Interviewer: The target is a bacterial putative toxin-antitoxin system toxin component of the PIN family.

Target sequence: MNIVLDTNVFISAVLWTGLPHEALKLIFASFQLVQSPETLVELENVLKRKKFQEILLKRNLDVGTIMKSLLMQCEVYTVSANTKRKMNTISIDDTDDLIFIGLALEAHAKYIVSGDEHLLKLKRTFDIDILTVQQFLGKSKS

Starting minibinder: MTKEELEEKKAEIKLSSKRMLKSELGPEFFRLLESILRNLKSILSPEEYAEYKSFFFGAPGPEDLKEKFEEADRFLERIR

The predicted pose of the binder on its target:
């Protein structure tokens, strides 16, 4: 079963203990994390911001190493023109969030796990449930 | 698959992994990744493939990632 994480959930899961970290552990153990070129580019760009670069340096981590480890664990999907056409039917306040929906459609993901209010307002699109980290953990433990 | 073909694919995976450790993220990295995953799927059962990927759990530093590839390579050497 394929799972999409938004960028901020993934970064929180990697850098700190807490519910995002527990969700990432569960996904690696029991599900399949998926990515697209678009979500990978966003993740790399966010990690390269000065704020995160300072955190990574203090912890002796770097963007390239994190990305390489993730890529060895995930399955990568190219979002097709057909999927992009379907995405044109979605009304969302922040179009940058469409990359996660496009990935979820292409990969037939069951869940998108997000803290983003704009994604969460959709609750469900194209049979894909959009959940908080807490909601995801609650459904997967039963 | 012949034993010779299996060993050729294992050698290709190991070589590509070493190149990936040295490469920047970009077209070459993704080409190597695709080759590694394709070759792994061709020689590993689903259970063995999942075990190989499990070596890459966590958020590694650079030395940790190198060690994960070395551990994964040792696992691969034992595949028959």
């Amino acid at each position: 079963m394929n799972i999409v994480l938004d960028t901020n959930v993934f970064i929180s899961a990697v850098l700190w203990t807490g519910l995002p970290h527990e969700a990432l552990k569960l996904i690696f153990a029991s599900f399949q994390l998926v990515q697209s070129p678009e979500t990978l580019v966003e993740l790399e760009n966010v990690l390269k911001r000065k704020k995160f670069q300072e955190i990574l340096l203090k912890r002796n981590l770097d963007v390239g190493t994190i990305m390489k480890s993730l890529l060895m664990q995930c399955e990568v999907y190219t979002v097709s023109a057909n999927t992009k056409r379907k995405m044109n039917t979605i009304s969302i306040d922040d179009t940058d969030d469409l990359i996660f929906i496009g990935l979820a459609l292409e990969a037939h993901a069951k869940y998108i796990v997000s803290g983003d209010e704009h994604l969460l307002k959709l609750k469900r699109t194209f049979d894909i449930d959009i959940l908080t980290v807490q909601q995801f953990l609650g459904k997967s433990k039963s | 698959m012949t034993k010779e073909e299996l060993e050729e694919k294992k050698a290709e995976i190991k070589l590509s992994s070493k190149r990936m450790l040295k490469s920047e993220l970009g077209p070459e990295f993704f080409r190597l990744l695709e080759s590694i995953l394709r070759n792994l799927k061709s020689i590993l059962s689903p259970e063995e493939y999942a075990e190989y990927k499990s070596f890459f759990f966590g958020a590694p530093g650079p030395e940790d990632l190198k060690e994960k590839f070395e551990e994964a390579d040792r696992f691969l050497e034992r595949i028959r």

Designer: Every structure here, and every gain, loss or neutral effect, is a computational estimate rather than a measurement.

Interviewer: What happens in the first round, with K53Q and P60E?

Designer: The pair is expected to enhance affinity greatly, and the variant becomes the parent, the design that later rounds build on. In binder helix 3, K53 forms a salt bridge with target E75. Q53 trades that for a hydrogen bond to the backbone of target Q73, which suits an amide. In the following loop, P60 rests on target T65 and S69, whereas E60 meets L61. Binder Y52 and P62 also gain contacts, so neither substitution can take the credit alone.

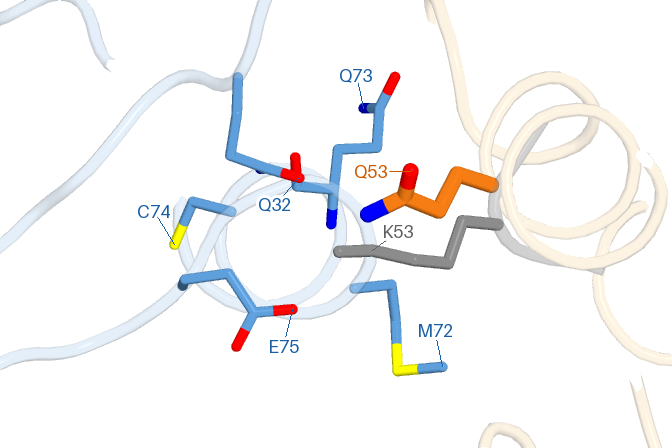
K53Q near target Q73 and E75, with the old side chain gray, the new one orange and target residues blue. Only one of the repeated predictions is pictured each time, with dashes for its possible hydrogen bonds; some don't hold up in repeat predictions, and the text doesn't count them.

Interviewer: How do F30V and F56Q fare?

Designer: They are far inferior by the score. In the parent, F30 of helix 2 lies against target L40 and L71, while F56 of helix 3 covers M72 and Q73. The variant has no reliable placement on the target. Shrinking one ring to valine and making the other polar probably removes too much hydrophobic surface.

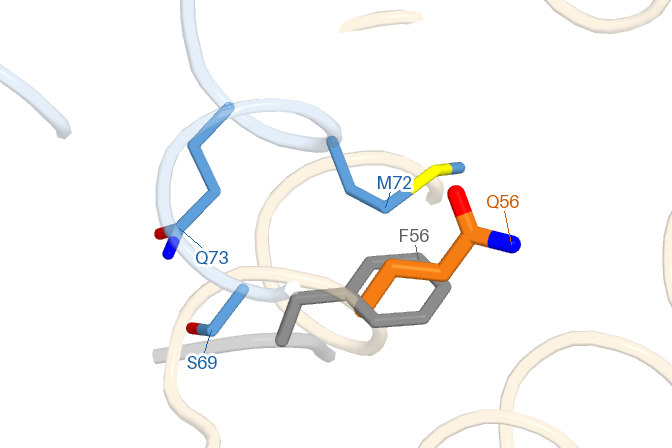
F56Q laid onto the parent's pose, beside target S69, M72 and Q73.

Interviewer: And K41V with F56A?

Designer: Predicted affinity falls sharply, and the binding mode becomes uncertain. Valine cannot reproduce the salt bridge from K41, in helix 2, to target E75, and alanine offers M72 only a methyl group in place of a ring. Either loss could be responsible.

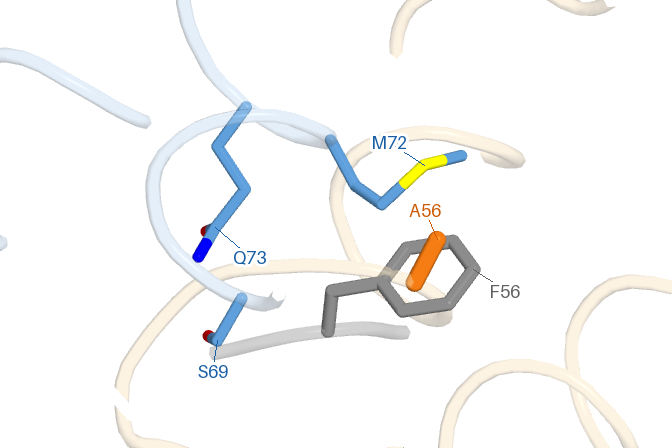
F56A superimposed on the parent's pose, near target S69, M72 and Q73.

Interviewer: What about L33A and A59R?

Designer: This variant is also much inferior by the score. L33 in helix 2 contacts target L71, a hydrophobic pairing that alanine would weaken. Loop residue A59 only grazes target L61, T65 and S69, and arginine may be hard to fit there. With no dependable model of the complex, both ideas remain inferences.

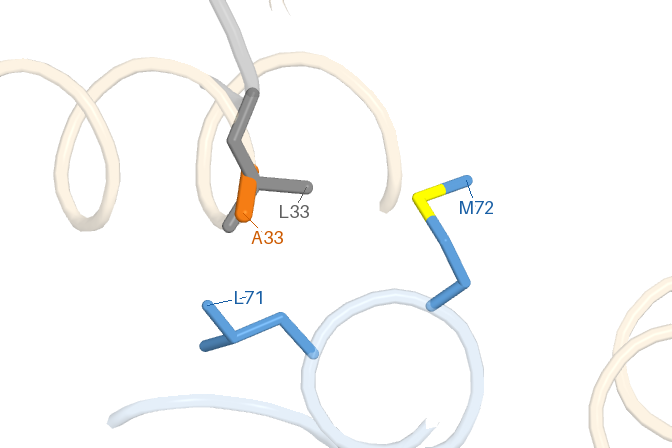
L33A beside target L71 and M72.

Interviewer: Next come F30V and F56L. What do they do?

Designer: They are expected to reduce affinity greatly, again leaving the docking unresolved. Leucine keeps position 56 hydrophobic, but that does not rescue a design carrying V30. Target M72 may prefer a flat ring, or the shorter reach toward L40 and L71 may be damaging enough by itself.

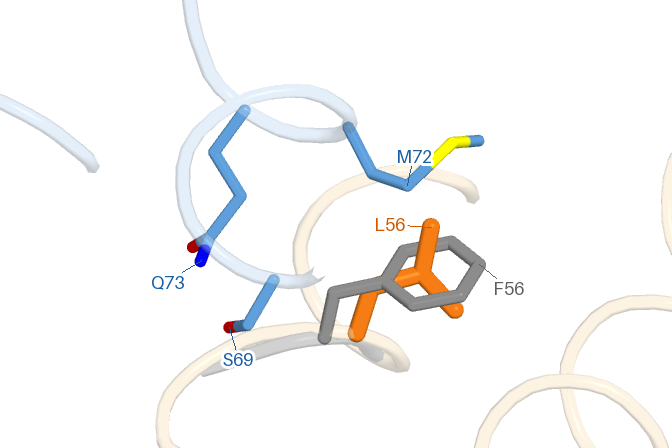
F56L overlaid on the parent's pose, with target S69, M72 and Q73.

Interviewer: How does L21Y with L25G compare?

Designer: By the score it is far inferior. Position 21, in helix 1, hydrogen-bonds to target K68 through its backbone, and tyrosine preserves that. Loop residue L25 leans on target M67, while G25 has no lasting contact, and binder P62 also leaves target D62. Lost packing and a floppier loop are plausible causes, although the tyrosine could contribute.

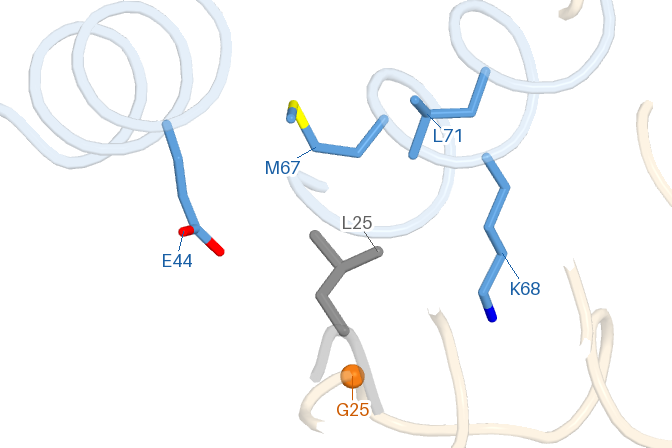
L25G near target M67, K68 and L71.

Interviewer: What does Y52F do on its own?

Designer: It brings a large drop in predicted affinity. Y52 in helix 3 sits against target M72, and with phenylalanine no trustworthy pose emerges. Only a hydroxyl is removed, and it has no evident hydrogen bond to the target, so the contacts do not explain this result.

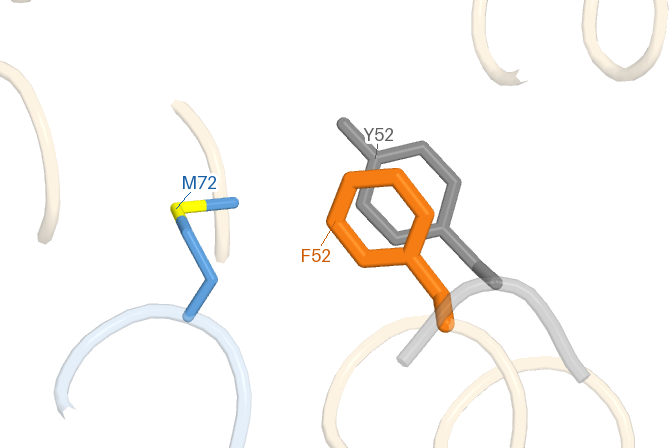
Y52F laid onto the parent's pose, next to target M72.

Interviewer: And Y52K together with F57Y?

Designer: That pair is heavily inferior by the score, with no settled arrangement of the two chains. Lysine replaces the ring against target M72 with a flexible, charged side chain. Loop residue F57 touches target H21, L24, K25 and F28 in the parent, and tyrosine adds a polar group to it. Since even Y52F is poorly tolerated, position 52 could account for the loss.

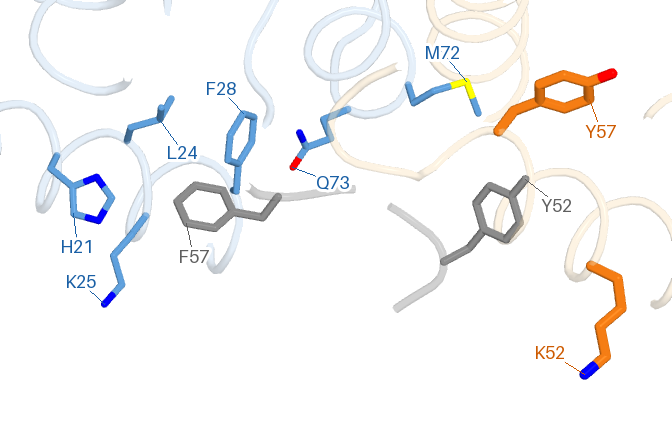
F57Y and Y52K superimposed on the parent's pose, with target H21, L24, K25, F28 and M72.

Interviewer: What is the outcome for A59Q?

Designer: A steep reduction in affinity is expected. Alanine merely brushes target L61, T65 and S69, yet glutamine leaves the complex without a convincing pose. I infer that this loop position needs a small side chain, which would fit the arginine variant too.

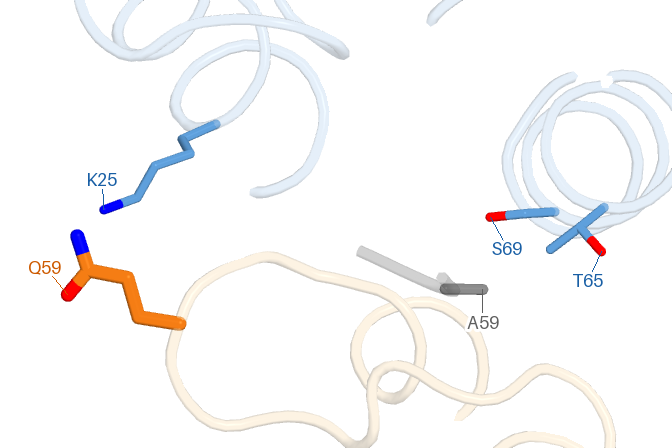
A59Q overlaid on the parent's pose, near target K25, T65 and S69.

Interviewer: How about F56H?

Designer: It is plainly inferior by the score, though less drastically. H56 still lies on target M72, but it loses the packing on Q73, and the backbone hydrogen bond moves from Q73 to S69. Binder F57 picks up Q73, while P62 loses D62. A smaller, more polar ring seems to be only a partial replacement for phenylalanine.

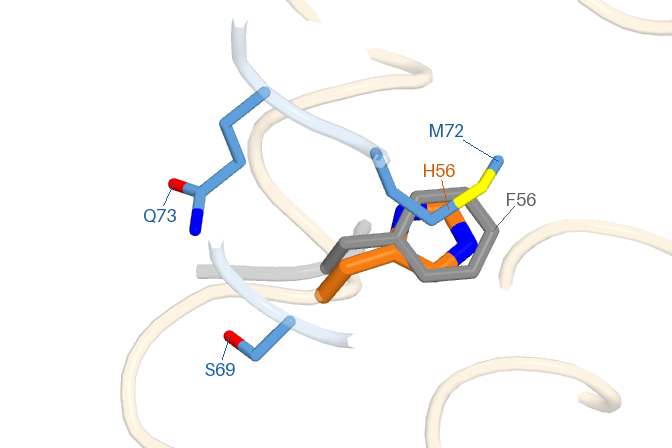
F56H beside target S69, M72 and Q73.

Interviewer: What follows from M20I and G61T?

Designer: They are expected to enhance affinity, and both enter the new parent. In helix 1, M20 touches target M72, whereas I20 rests against K68 and hydrogen-bonds to it through the backbone. Loop position 61 skims the target before and after, with threonine near T65.

The binder also shifts. Its L25 gains target G64, P27 gains E44, and F30 exchanges L71 for L43, while Y49 loses a hydrogen bond to E75. The benefit may come from this reseating, and cannot be assigned to either substitution.

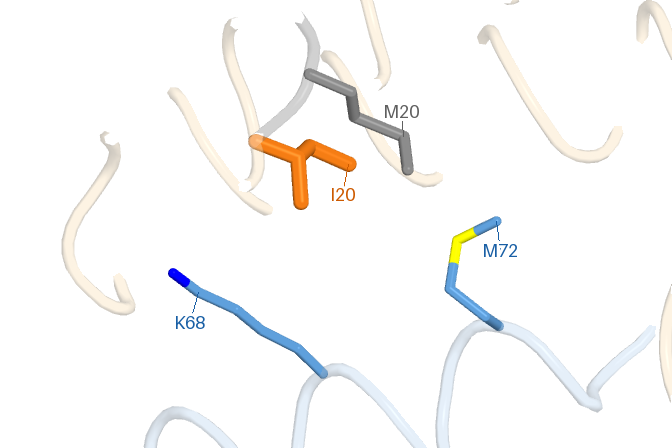
M20I near target K68 and M72.

Interviewer: What does A50K change?

Designer: The score is essentially level, so the parent stays. A50 in helix 3 has no persistent contact, while K50 hydrogen-bonds to target Q32 and the backbone of F31. Those bonds may only repay the cost of ordering a lysine and displacing water.

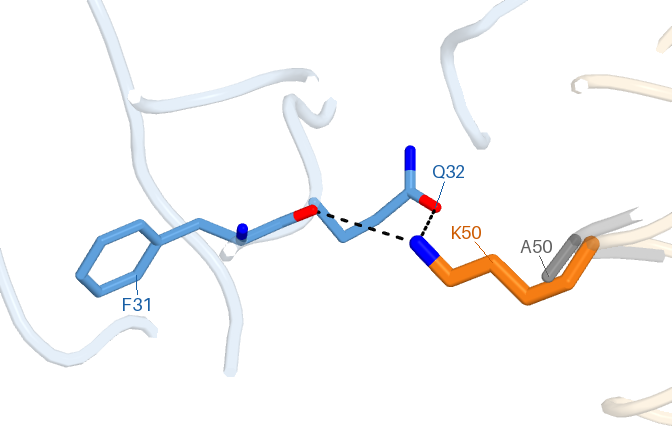
A50K with target F31 and Q32.

Interviewer: And L25P?

Designer: It is expected to reduce affinity. Leucine lies across target G64 and M67, but proline only just reaches G64, and binder R38 loses target V76 as well. Glycine and proline have opposite effects on flexibility, yet both lose M67, which suggests that the hydrophobic reach of leucine is what matters.

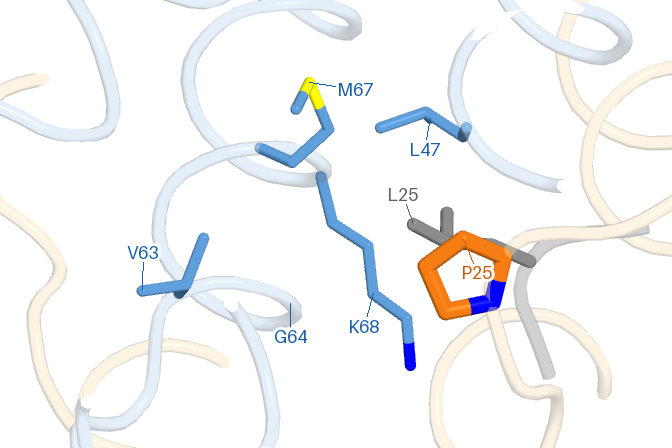
L25P near target G64, M67 and K68.

Interviewer: How do F30M and Q53M turn out?

Designer: Together they are far inferior by the score. M30 keeps the same target neighbours as phenylalanine, L40, L43 and E44. M53 still touches target Q73, but cannot make glutamine's hydrogen bonds to Q32 and the Q73 backbone. Binder L37 and R38 also lose packing on C74 and V76, respectively. The missing amide is a likely cause, though methionine may also fill position 30 less well.

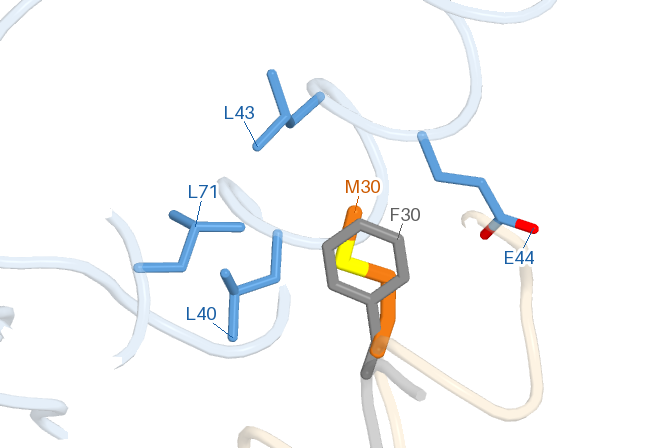
F30M among target L40, L43, E44 and L71.

Interviewer: What about A59V?

Designer: Affinity is predicted to fall a long way. Valine turns alanine's glancing touch on target S69 into real packing, and binder Y49 regains its bond to E75. However, binder L25, P27 and F30 lose target G64, E44 and L43, respectively. The extra bulk may push the binder out of its seat, consistent with the other larger residues tried here.

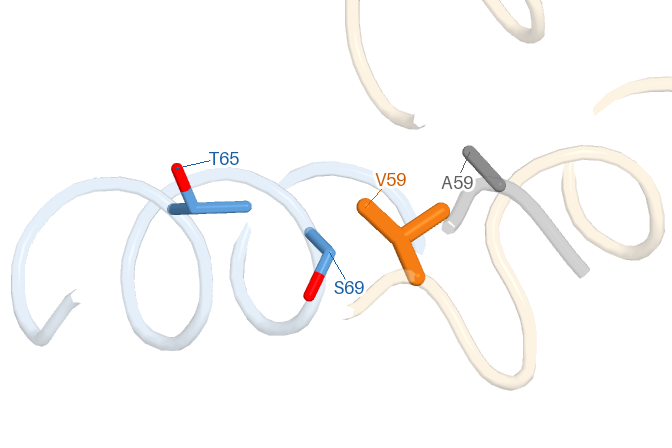
A59V beside target T65 and S69.

Interviewer: And Y49H?

Designer: It is superior by the score and is carried forward. In helix 3, Y49 lies against target E75 and hydrogen-bonds to the backbone of C74, while H49 keeps only the packing. Elsewhere, binder L25 gains K68, and F56 loses a backbone bond to S69. A smaller polar ring may sit more comfortably by the glutamate, but the contacts do not clearly explain the gain.

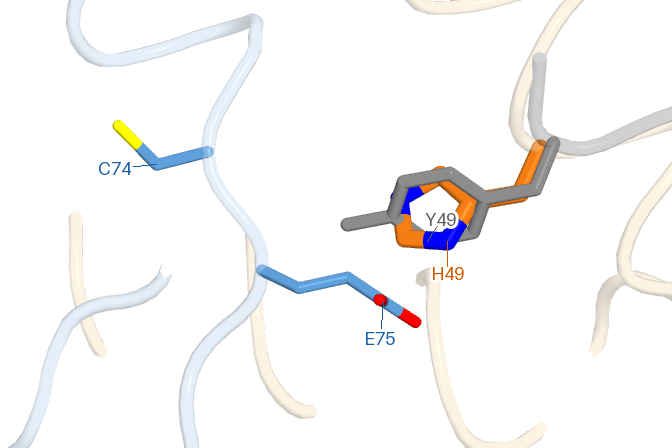
Y49H next to target C74 and E75.

Interviewer: Which design is best overall?

Designer: That one, carrying M20I, Y49H, K53Q, P60E and G61T. It is far superior to the start by the score, and its interface is modelled with confidence.

Final sequence: MTKEELEEKKAEIKLSSKRILKSELGPEFFRLLESILRNLKSILSPEEHAEYQSFFFGAETPEDLKEKFEEADRFLERIR

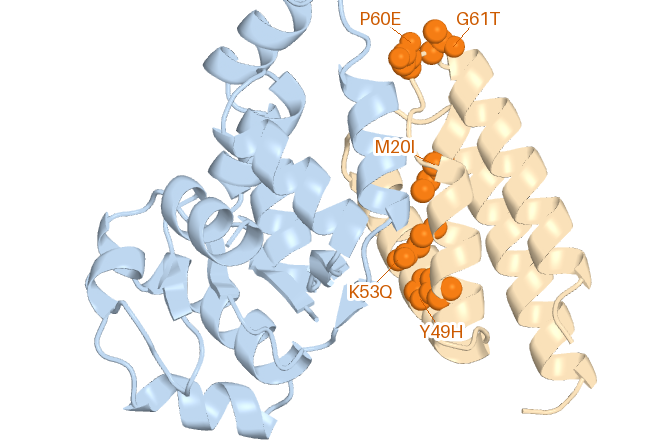
The whole final complex, with the target pale blue, the binder pale orange and side chains that differ from the start as orange spheres.

Interviewer: So what does this target want from a binder?

Designer: The predictions favor hydrophobic cover along the target helix from G64 to Q73. Binder L25 meets M67, F29 and L33 meet L71, and Y52 and F56 gather around M72 with I36, L37 and F69. Binder F30 extends that cover to L40 and L43. The single substitutions support leucine at 25, tyrosine at 52 and phenylalanine at 56, while the evidence for 30 and 33 comes only from pairs.

Around that core, the best model has the backbone of binder I20, L21 and S23 bonding to target K68, an amide at 53 for Q32 and Q73, and histidine at 49 beside E75. The predictions argue against trimming the core side chains, enlarging A59, or assuming that an extra hydrogen bond, like those from K50, will improve the design.